# Mutating a helical minibinder against an ArsR-type helix-turn-helix protein

The target is a bacterial HTH arsR-type domain-containing protein, possibly a single domain of it, with the sequence: MQDTLSHIFFALSDPTRRSLLEALSRGDATVSDLASPLLKQMSLPAITKHIKVLVNAGLVTKSVDAQFRQCSINHEAFKDVTDWMEQYRLLWGERFDRLDAYLLNTSKQKDKSRHKETQTFKKRKS

The starting design is a 63-residue minibinder: QSRVEELLEFAEIMRIVLEIRIRMMKNSGAISEAEYERLKSELRDVKDYESFLKIVRKIENAQ

Computed backbone of the complex, before any changes:
């Protein structure tokens, strides 16, 4: 059985869904409001499917009140993600240290500065 | 070898999660617009997991 965080991670792994969440972070919106800026790129059914994924993951709720059908961000789901980050700090810290090294090397041209070996070995390969 | 591309995608997801959280806190009044802009700038420059967690802790302390 998949846990809640697995559903959240899957839902967040798509750029379209992330842009929908950004829009909702600025305020509640109807499906039509959310779809309008995306219709140049994709169909309304495709957008609606993305919203359903967000709802199924618990990241978005739809109002079912008699007068309005609006989508809202579920604040608690996002808090759950950040709580998980703290809870598993030691587990993830090492993996992200590699990311930091990658970003540094990418910005300044990697495979370069292994600079200076006294003599213990002739050469180190990358 | 470790999959750097997967870690970059994961880091992007975490950045977006935190950006959404700080915006919601600004909207609710828990932080000021000035604090929001500062945290957003800090988030943009994050390079390691502890730096992400520092922002998480600032969010929790602001509540």
């Amino acid at each position: 059985m998949q846990d809640t965080l697995s559903h959240i991670f899957f839902a967040l792994s798509d750029p379209t869904r992330r842009s929908l969440l950004e829009a909702l972070s600025r305020g509640d919106a109807t499906v039509s409001d959310l779809a309008s800026p995306l219709l140049k790129q994709m169909s309304l059914p495709a957008i609606t499917k993305h919203i359903k994924v967000l709802v199924n993951a618990g990241l978005v709720t739809k109002s079912v009140d008699a007068q309005f059908r609006q989508c809202s961000i579920n604040h608690e789901a996002f808090k759950d993600v950040t709580d998980w980050m703290e809870q598993y700090r030691l587990l993830w810290g090492e993996r992200f240290d590699r990311l930091d090294a990658y970003l540094l090397n990418t910005s300044k041209q990697k495979d370069k500065s292994r600079h200076k070996e006294t003599q213990t070995f002739k050469k180190r390969k990358s | 070898q470790s999959r750097v591309e997967e870690l970059l995608e994961f880091a992007e997801i975490m950045r977006i999660v935190l950006e959404i959280r700080i915006r919601m806190m600004k909207n609710s009044g828990a932080i000021s617009e000035a604090e929001y802009e500062r945290l957003k700038s800090e988030l943009r420059d994050v390079k390691d997991y502890e730096s992400f967690l520092k922002i998480v802790r600032k969010i929790e302390n602001a509540q």

The site is largely helical. The target presents hydrophobic side chains, including Phe9, Leu12, Leu21, Phe78, Met85, Trp92 and Phe96, alongside polar and charged ones such as Arg18, Glu22, Ser25, Lys79 and Glu86. The binder meets them with its first and third helices.

All structures and binding outcomes here are computed predictions, not measurements. Every mutation is in the binder, and each mutant is made from and compared with the baseline, the best design up to that point.

## Ile16 to Phe, Met24 to Leu and Leu53 to Ser

With these three mutations, predicted binding is much stronger. In the first helix, Ile16 lies against target Arg18, whereas the larger Phe16 also reaches Leu12 and Leu21. Leu24 keeps the methionine's target partners, Ser25, Ile73 and His75. In the third helix, Ser53 exchanges the leucine's contacts with target Met85, Glu86 and Arg89 for a hydrogen bond to Glu86. Wider hydrophobic contact and a better polar match may both help, but their shares cannot be separated. The mutant becomes the baseline.

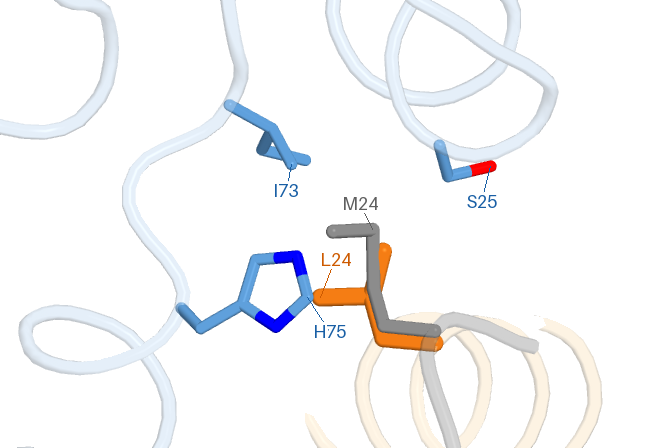
Met24 to Leu beside target Ser25, Ile73 and His75, with the old side chain gray, the new one orange and the target's residues blue. Throughout, dashed lines are the polar contacts of just the one model drawn; the text goes by what most predictions agree on, which may be fewer bonds.

## Val4 to Trp

Predicted binding is essentially unchanged by tryptophan at position 4. Near the start of the first helix, valine only grazes target Leu99, while tryptophan rests against Tyr102. This peripheral aromatic contact apparently adds little, and Val4 stays.

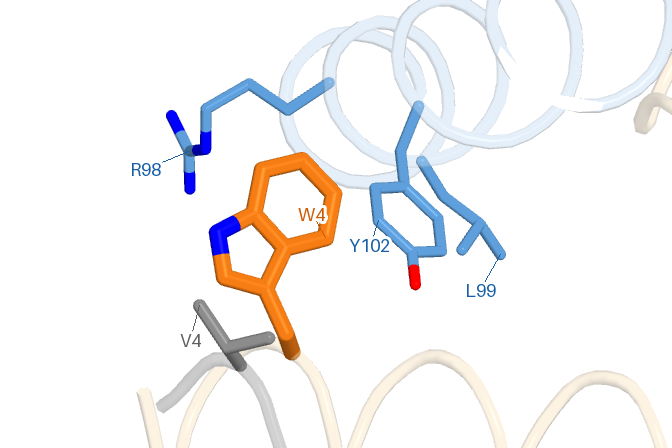
Val4 to Trp with target Arg98, Leu99 and Tyr102.

## Ile20 to Gln

Replacing Ile20 with glutamine makes predicted binding much weaker. The isoleucine sits against target Ser25 and Phe78. Glutamine keeps both, reaches Glu22 and forms a hydrogen bond to Ser25. The likely cost is a polar amide beside the Phe78 ring, where it must shed water for little return. Ile20 is retained.

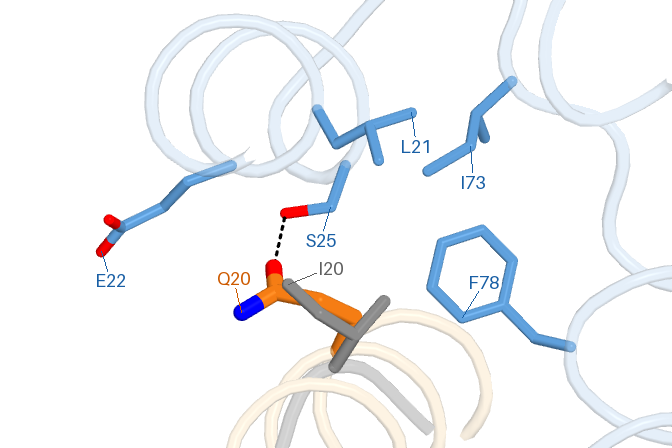
Ile20 to Gln among target Leu21, Glu22, Ser25, Ile73 and Phe78.

## Glu19 to Arg

This charge reversal in the first helix leaves predicted binding about level. Glu19 has no consistent target partner, and Arg19 forms a salt bridge with target Glu22. Ion pairs open to water often contribute little, which may apply here. The baseline stands.

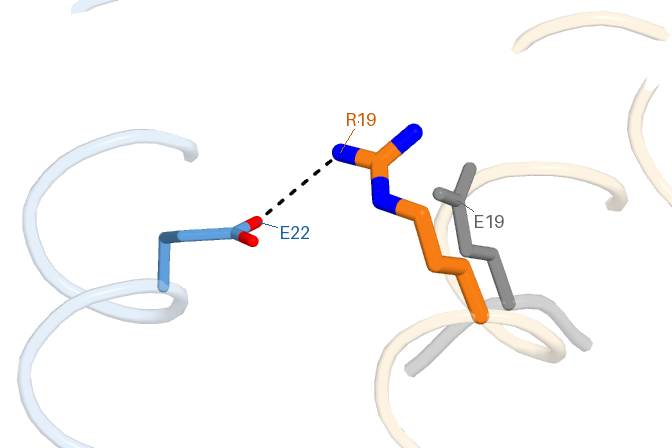
Glu19 to Arg with target Glu22.

## Lys47 to Gln

Glutamine at this loop position makes no appreciable difference to predicted binding. Both side chains merely brush target Asp100 and Leu104, so the lysine's charge seems to matter little. The mutation is not kept.

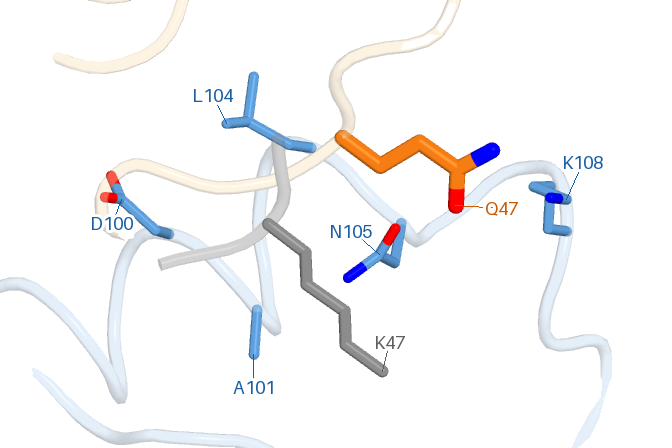
Lys47 to Gln near target Asp100, Ala101, Leu104, Asn105 and Lys108.

## Ile13 to Pro

Predicted binding is weaker with proline at position 13. Isoleucine contacts target Phe9 and Leu12; proline retains only Phe9, and the binder settles differently. Proline also lacks the backbone hydrogen that helps hold a helix together, so distortion of the first helix may compound the lost packing. Ile13 remains.

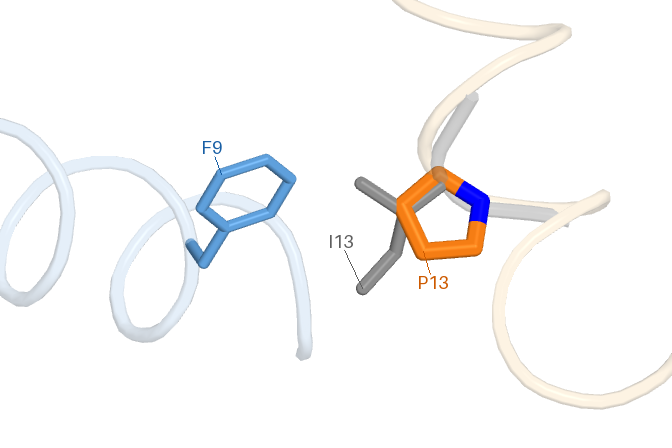
Ile13 to Pro beside target Phe9, with the old binder overlaid on the new pose.

## Phe16 to Asn

Asparagine at position 16 gives far weaker predicted binding. The phenylalanine spans target Leu12, Arg18 and Leu21, while asparagine reaches only Arg18, with which it forms a hydrogen bond. Binder Val17 and Ile20 pick up the two leucines, apparently without making up the loss. This single mutation suggests that the pocket needs hydrophobic bulk, and Phe16 is kept.

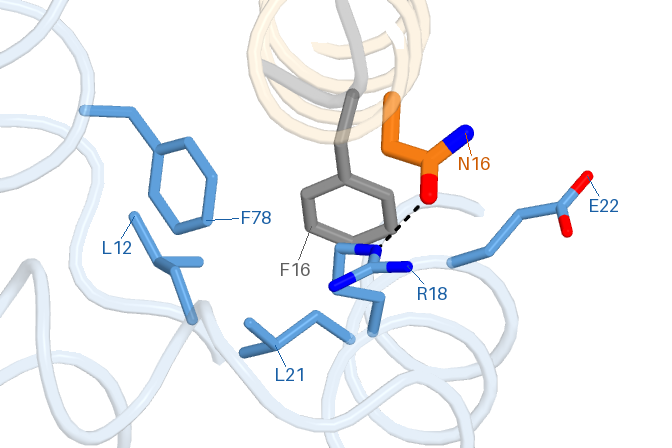
Phe16 to Asn among target Leu12, Arg18, Leu21, Glu22 and Phe78.

## Phe52 to Leu, Arg57 to Phe and Gln63 to Leu

Together these mutations leave predicted binding much as it was. In the third helix, Leu52 loses the phenylalanine's contact with target Met85. Phe57 gives up a salt bridge with target Glu86 but also removes a positive charge near Arg89. At the chain's end, Leu63 loses a faint contact with target Lys79. The effects may be small or may cancel, and none of the three is adopted.

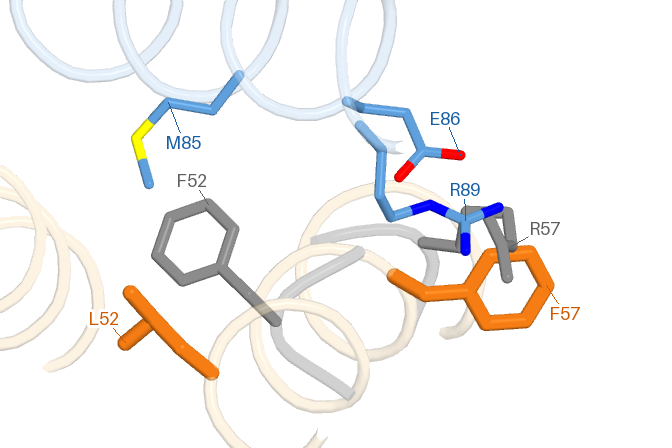
Arg57 to Phe and Phe52 to Leu with target Met85, Glu86 and Arg89.

## Leu7 to Met, Ile13 to Leu and Leu24 to Arg

Predicted binding weakens with this set of first-helix mutations. Met7 loses the leucine's hold on target Arg95 and Leu99, while Leu13 preserves the contacts with Phe9 and Leu12. Arg24 keeps target His75 but loses Ser25 and Ile73. Positions 7 and 24 are the likelier causes, though neither is tested alone. The baseline is unchanged.

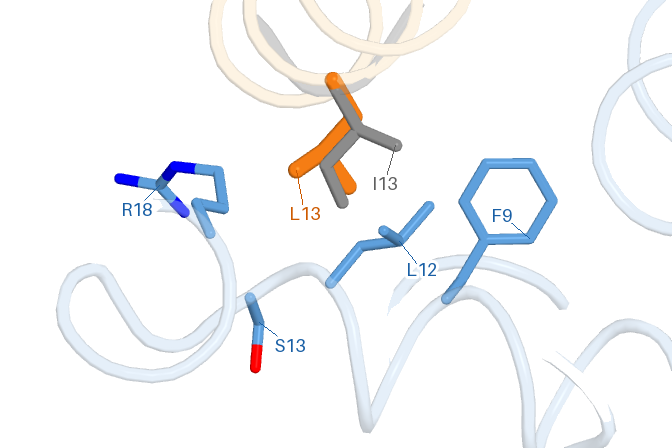
Ile13 to Leu with target Phe9, Leu12, Ser13 and Arg18, the old binder overlaid on the new pose.

## Arg23 to Ala

Trimming Arg23 to alanine has no clear effect on predicted binding. Late in the first helix, the arginine forms a salt bridge with target Glu22 and a hydrogen bond to Ser25, but also lies against the positively charged Arg26. Alanine only skims Ser25. Attraction and repulsion may disappear in roughly equal measure. Arg23 stays.

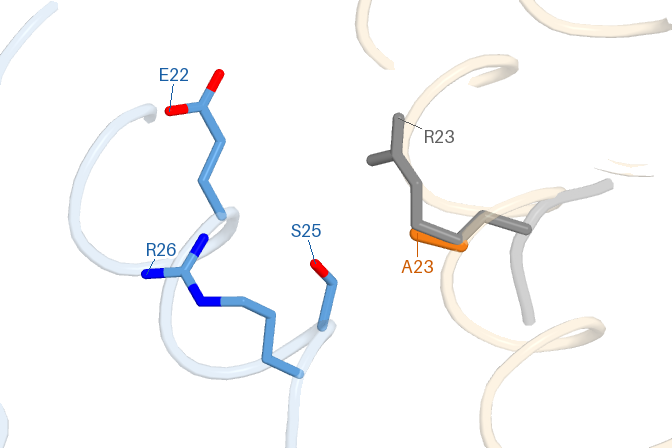
Arg23 to Ala beside target Glu22, Ser25 and Arg26.

## Ser53 to Asn

With asparagine at position 53, predicted binding holds steady. The serine's hydrogen bond to target Glu86 gives way to a glancing contact, which suggests that this bond is dispensable. Ser53 is carried forward.

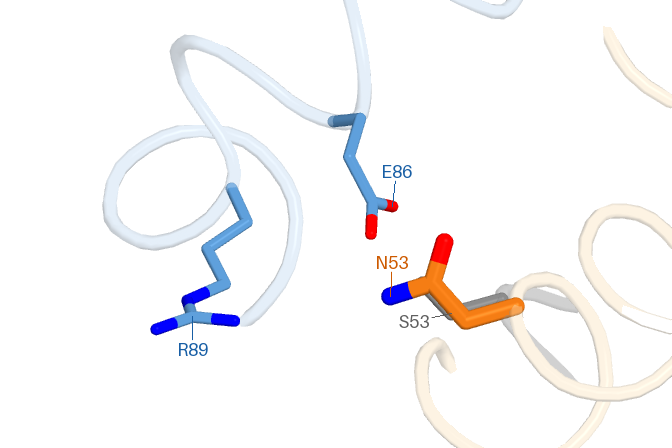
Ser53 to Asn with target Glu86 and Arg89.

## Arg23 to Leu

Leucine at position 23 yields weaker predicted binding. It rests against target Ser25 and loses the arginine's interactions with Glu22 and Arg26, along with the hydrogen bond. Alanine loses these too without penalty, so their absence is not a sufficient explanation. A bulky hydrophobic group may simply suit this polar edge poorly. The mutation is discarded.

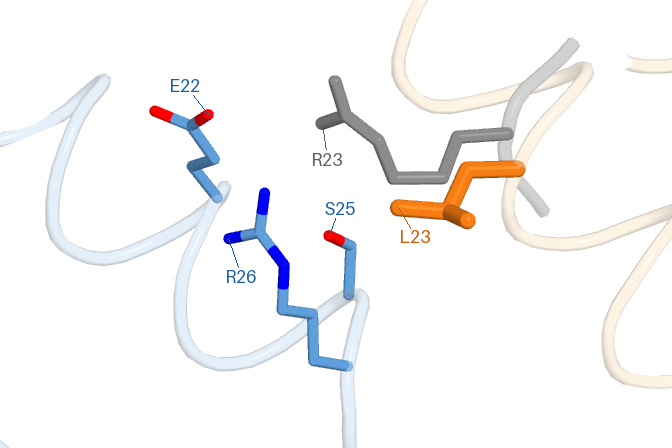
Arg23 to Leu beside target Glu22, Ser25 and Arg26.

## Phe10 to Met

Predicted binding is about the same with methionine at position 10 of the first helix. Phenylalanine contacts target Phe9 and Trp84; methionine keeps only Trp84, and the binder shifts. A flexible hydrophobic side chain seems an adequate substitute, but Phe10 remains in the baseline.

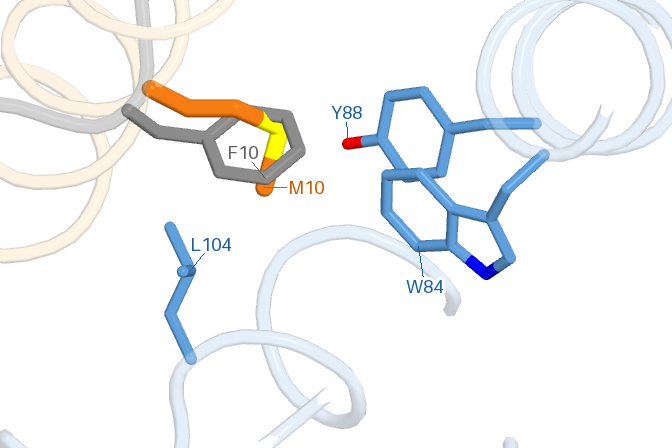
Phe10 to Met with target Trp84, Tyr88 and Leu104, the old binder overlaid on the new pose.

## Asp45 to Glu

Lengthening this acidic side chain leaves predicted binding effectively unaltered. The position lies in the second helix, and neither residue makes lasting contact with the target. Asp45 is retained.

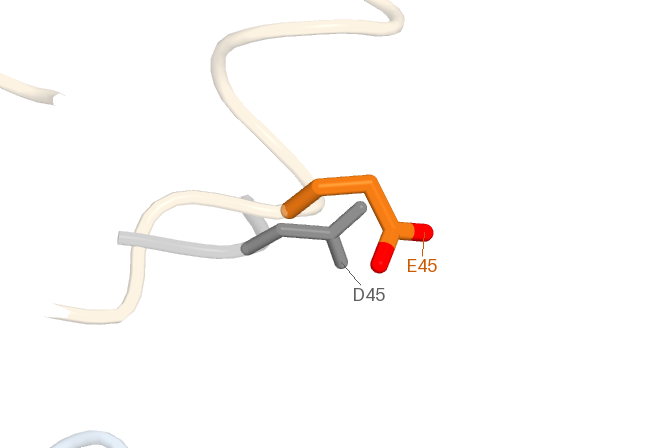
Asp45 to Glu, with no target residue near enough to be drawn.

## Glu60 to Val

Valine at position 60 makes predicted binding much stronger. Near the end of the third helix, glutamate forms a salt bridge with target Lys79 but sits close to the negatively charged Asp83. Valine lies against target Thr82 and Glu86 instead. The binder repositions, bringing its Val17 and Leu18 onto target Met85 and its Leu24 onto Phe78, while its Arg21 loses a hydrogen bond to Thr82. Relief of repulsion and better hydrophobic packing plausibly outweigh the lost polar interactions. This mutant is the new baseline.

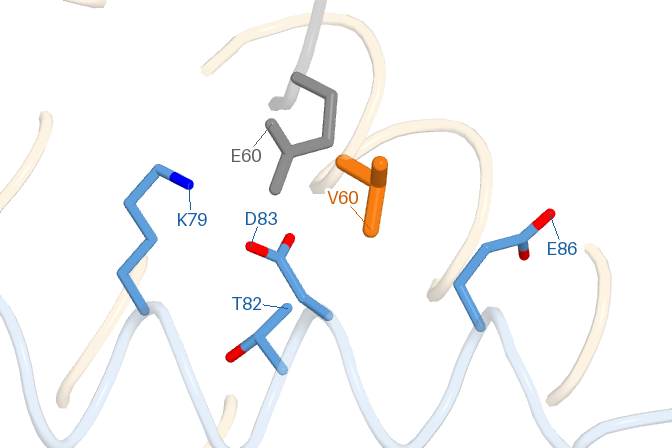
Glu60 to Val with target Lys79, Thr82, Asp83 and Glu86.

## Val17 to Ile

Predicted binding scarcely moves when Val17 becomes isoleucine. In the middle of the first helix, valine already meets target Phe78, Val81 and Met85. Isoleucine adds Phe9 and Leu12 as the binder adjusts its position. The contacts do not explain why this brings no gain, and Val17 stays.

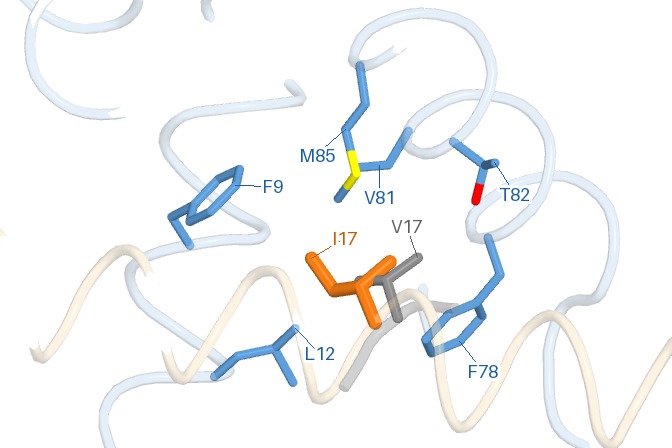
Val17 to Ile among target Phe9, Leu12, Phe78, Val81, Thr82 and Met85.

## Val4 to Ala, Tyr49 to Asp and Phe52 to Asn

This combination leaves predicted binding far weaker. In the third helix, Tyr49 lies across target Arg89, Trp92, Gly93 and Phe96 and forms a hydrogen bond to the Arg89 backbone; aspartate does neither. Ala4 loses target Leu99, Asn52 loses a light contact with Met85, and the binder moves. The tyrosine's broad footprint makes its loss the leading suspect, though it is not isolated. All three mutations are dropped.

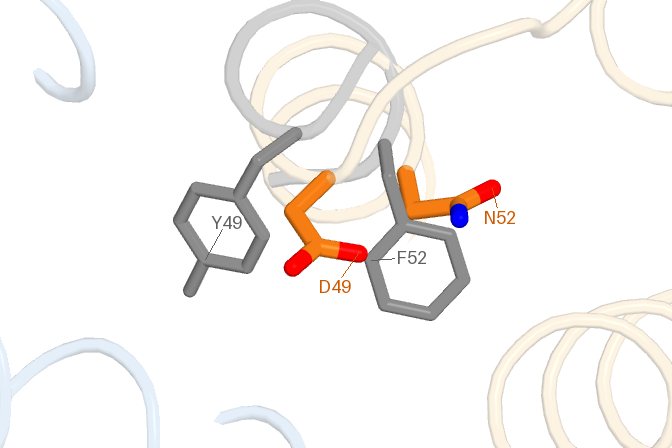
Tyr49 to Asp and Phe52 to Asn, with the old binder overlaid on the new pose and no target residue near enough to be drawn.

## Met14 to Ser

Predicted binding is stronger with serine at position 14. Methionine lies against target Phe9 and Met85, whereas serine forms a hydrogen bond to Trp92. Earlier in the same helix, binder Val4 gains contact with target Tyr102, and Leu7 with Arg95 and Arg98. The smaller side chain may let the helix seat more closely while supplying a well-placed polar partner. The mutation joins the baseline.

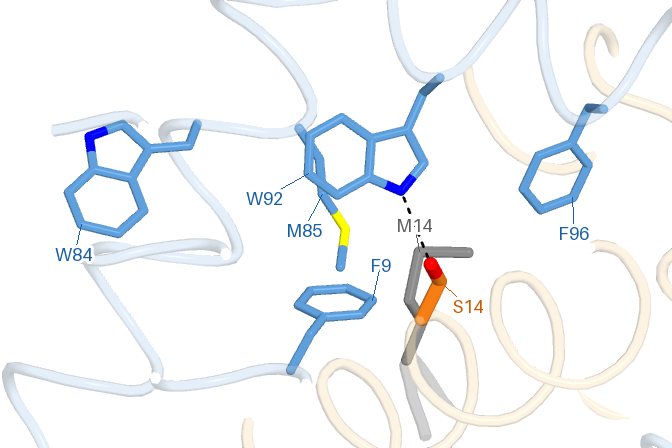
Met14 to Ser among target Phe9, Trp84, Met85, Trp92 and Phe96.

## The final design

The best design overall carries Met14 to Ser, Ile16 to Phe, Met24 to Leu, Leu53 to Ser and Glu60 to Val: QSRVEELLEFAEISRFVLEIRIRLMKNSGAISEAEYERLKSELRDVKDYESFSKIVRKIVNAQ

Its predicted binding is much stronger than that of the starting design, and its interface is modelled with confidence. Neither Ser53 nor Val60 is among its consistent contacts, so any benefit from them may lie in what they replace.

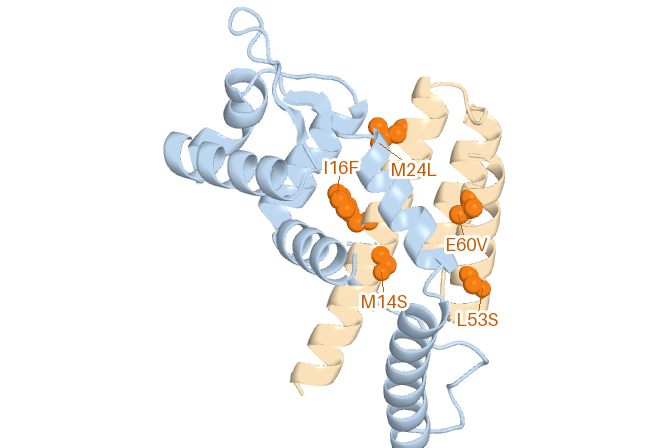
The final complex, with the target pale blue, the binder pale orange and side chains that differ from the start as orange spheres.

## What the target wants from a binder

The predictions favor a hydrophobic face on the binder's first helix: Ile13 against target Phe9 and Leu12, a large ring at position 16 against Leu12, Arg18 and Leu21, and Ile20 against Phe78. Binder Leu7, Phe10, Val17 and Leu24 extend this face, and Tyr49 and Phe52 cover target Trp92 and Phe96, although their individual importance is less certain. At position 14 the predictions prefer a small hydrogen-bonding side chain near target Trp92, and at position 60 a compact, uncharged one.

They disfavor polar amides at binder positions 16 and 20, proline at 13, leucine at 23, a negative charge at 60 near target Asp83, and stripping positions 4, 49 and 52 together. An added salt bridge or aromatic contact at the rim brings no predicted gain, and a new hydrogen bond does not appear to repay the loss of a well-fitted hydrophobic side chain at position 16 or 20.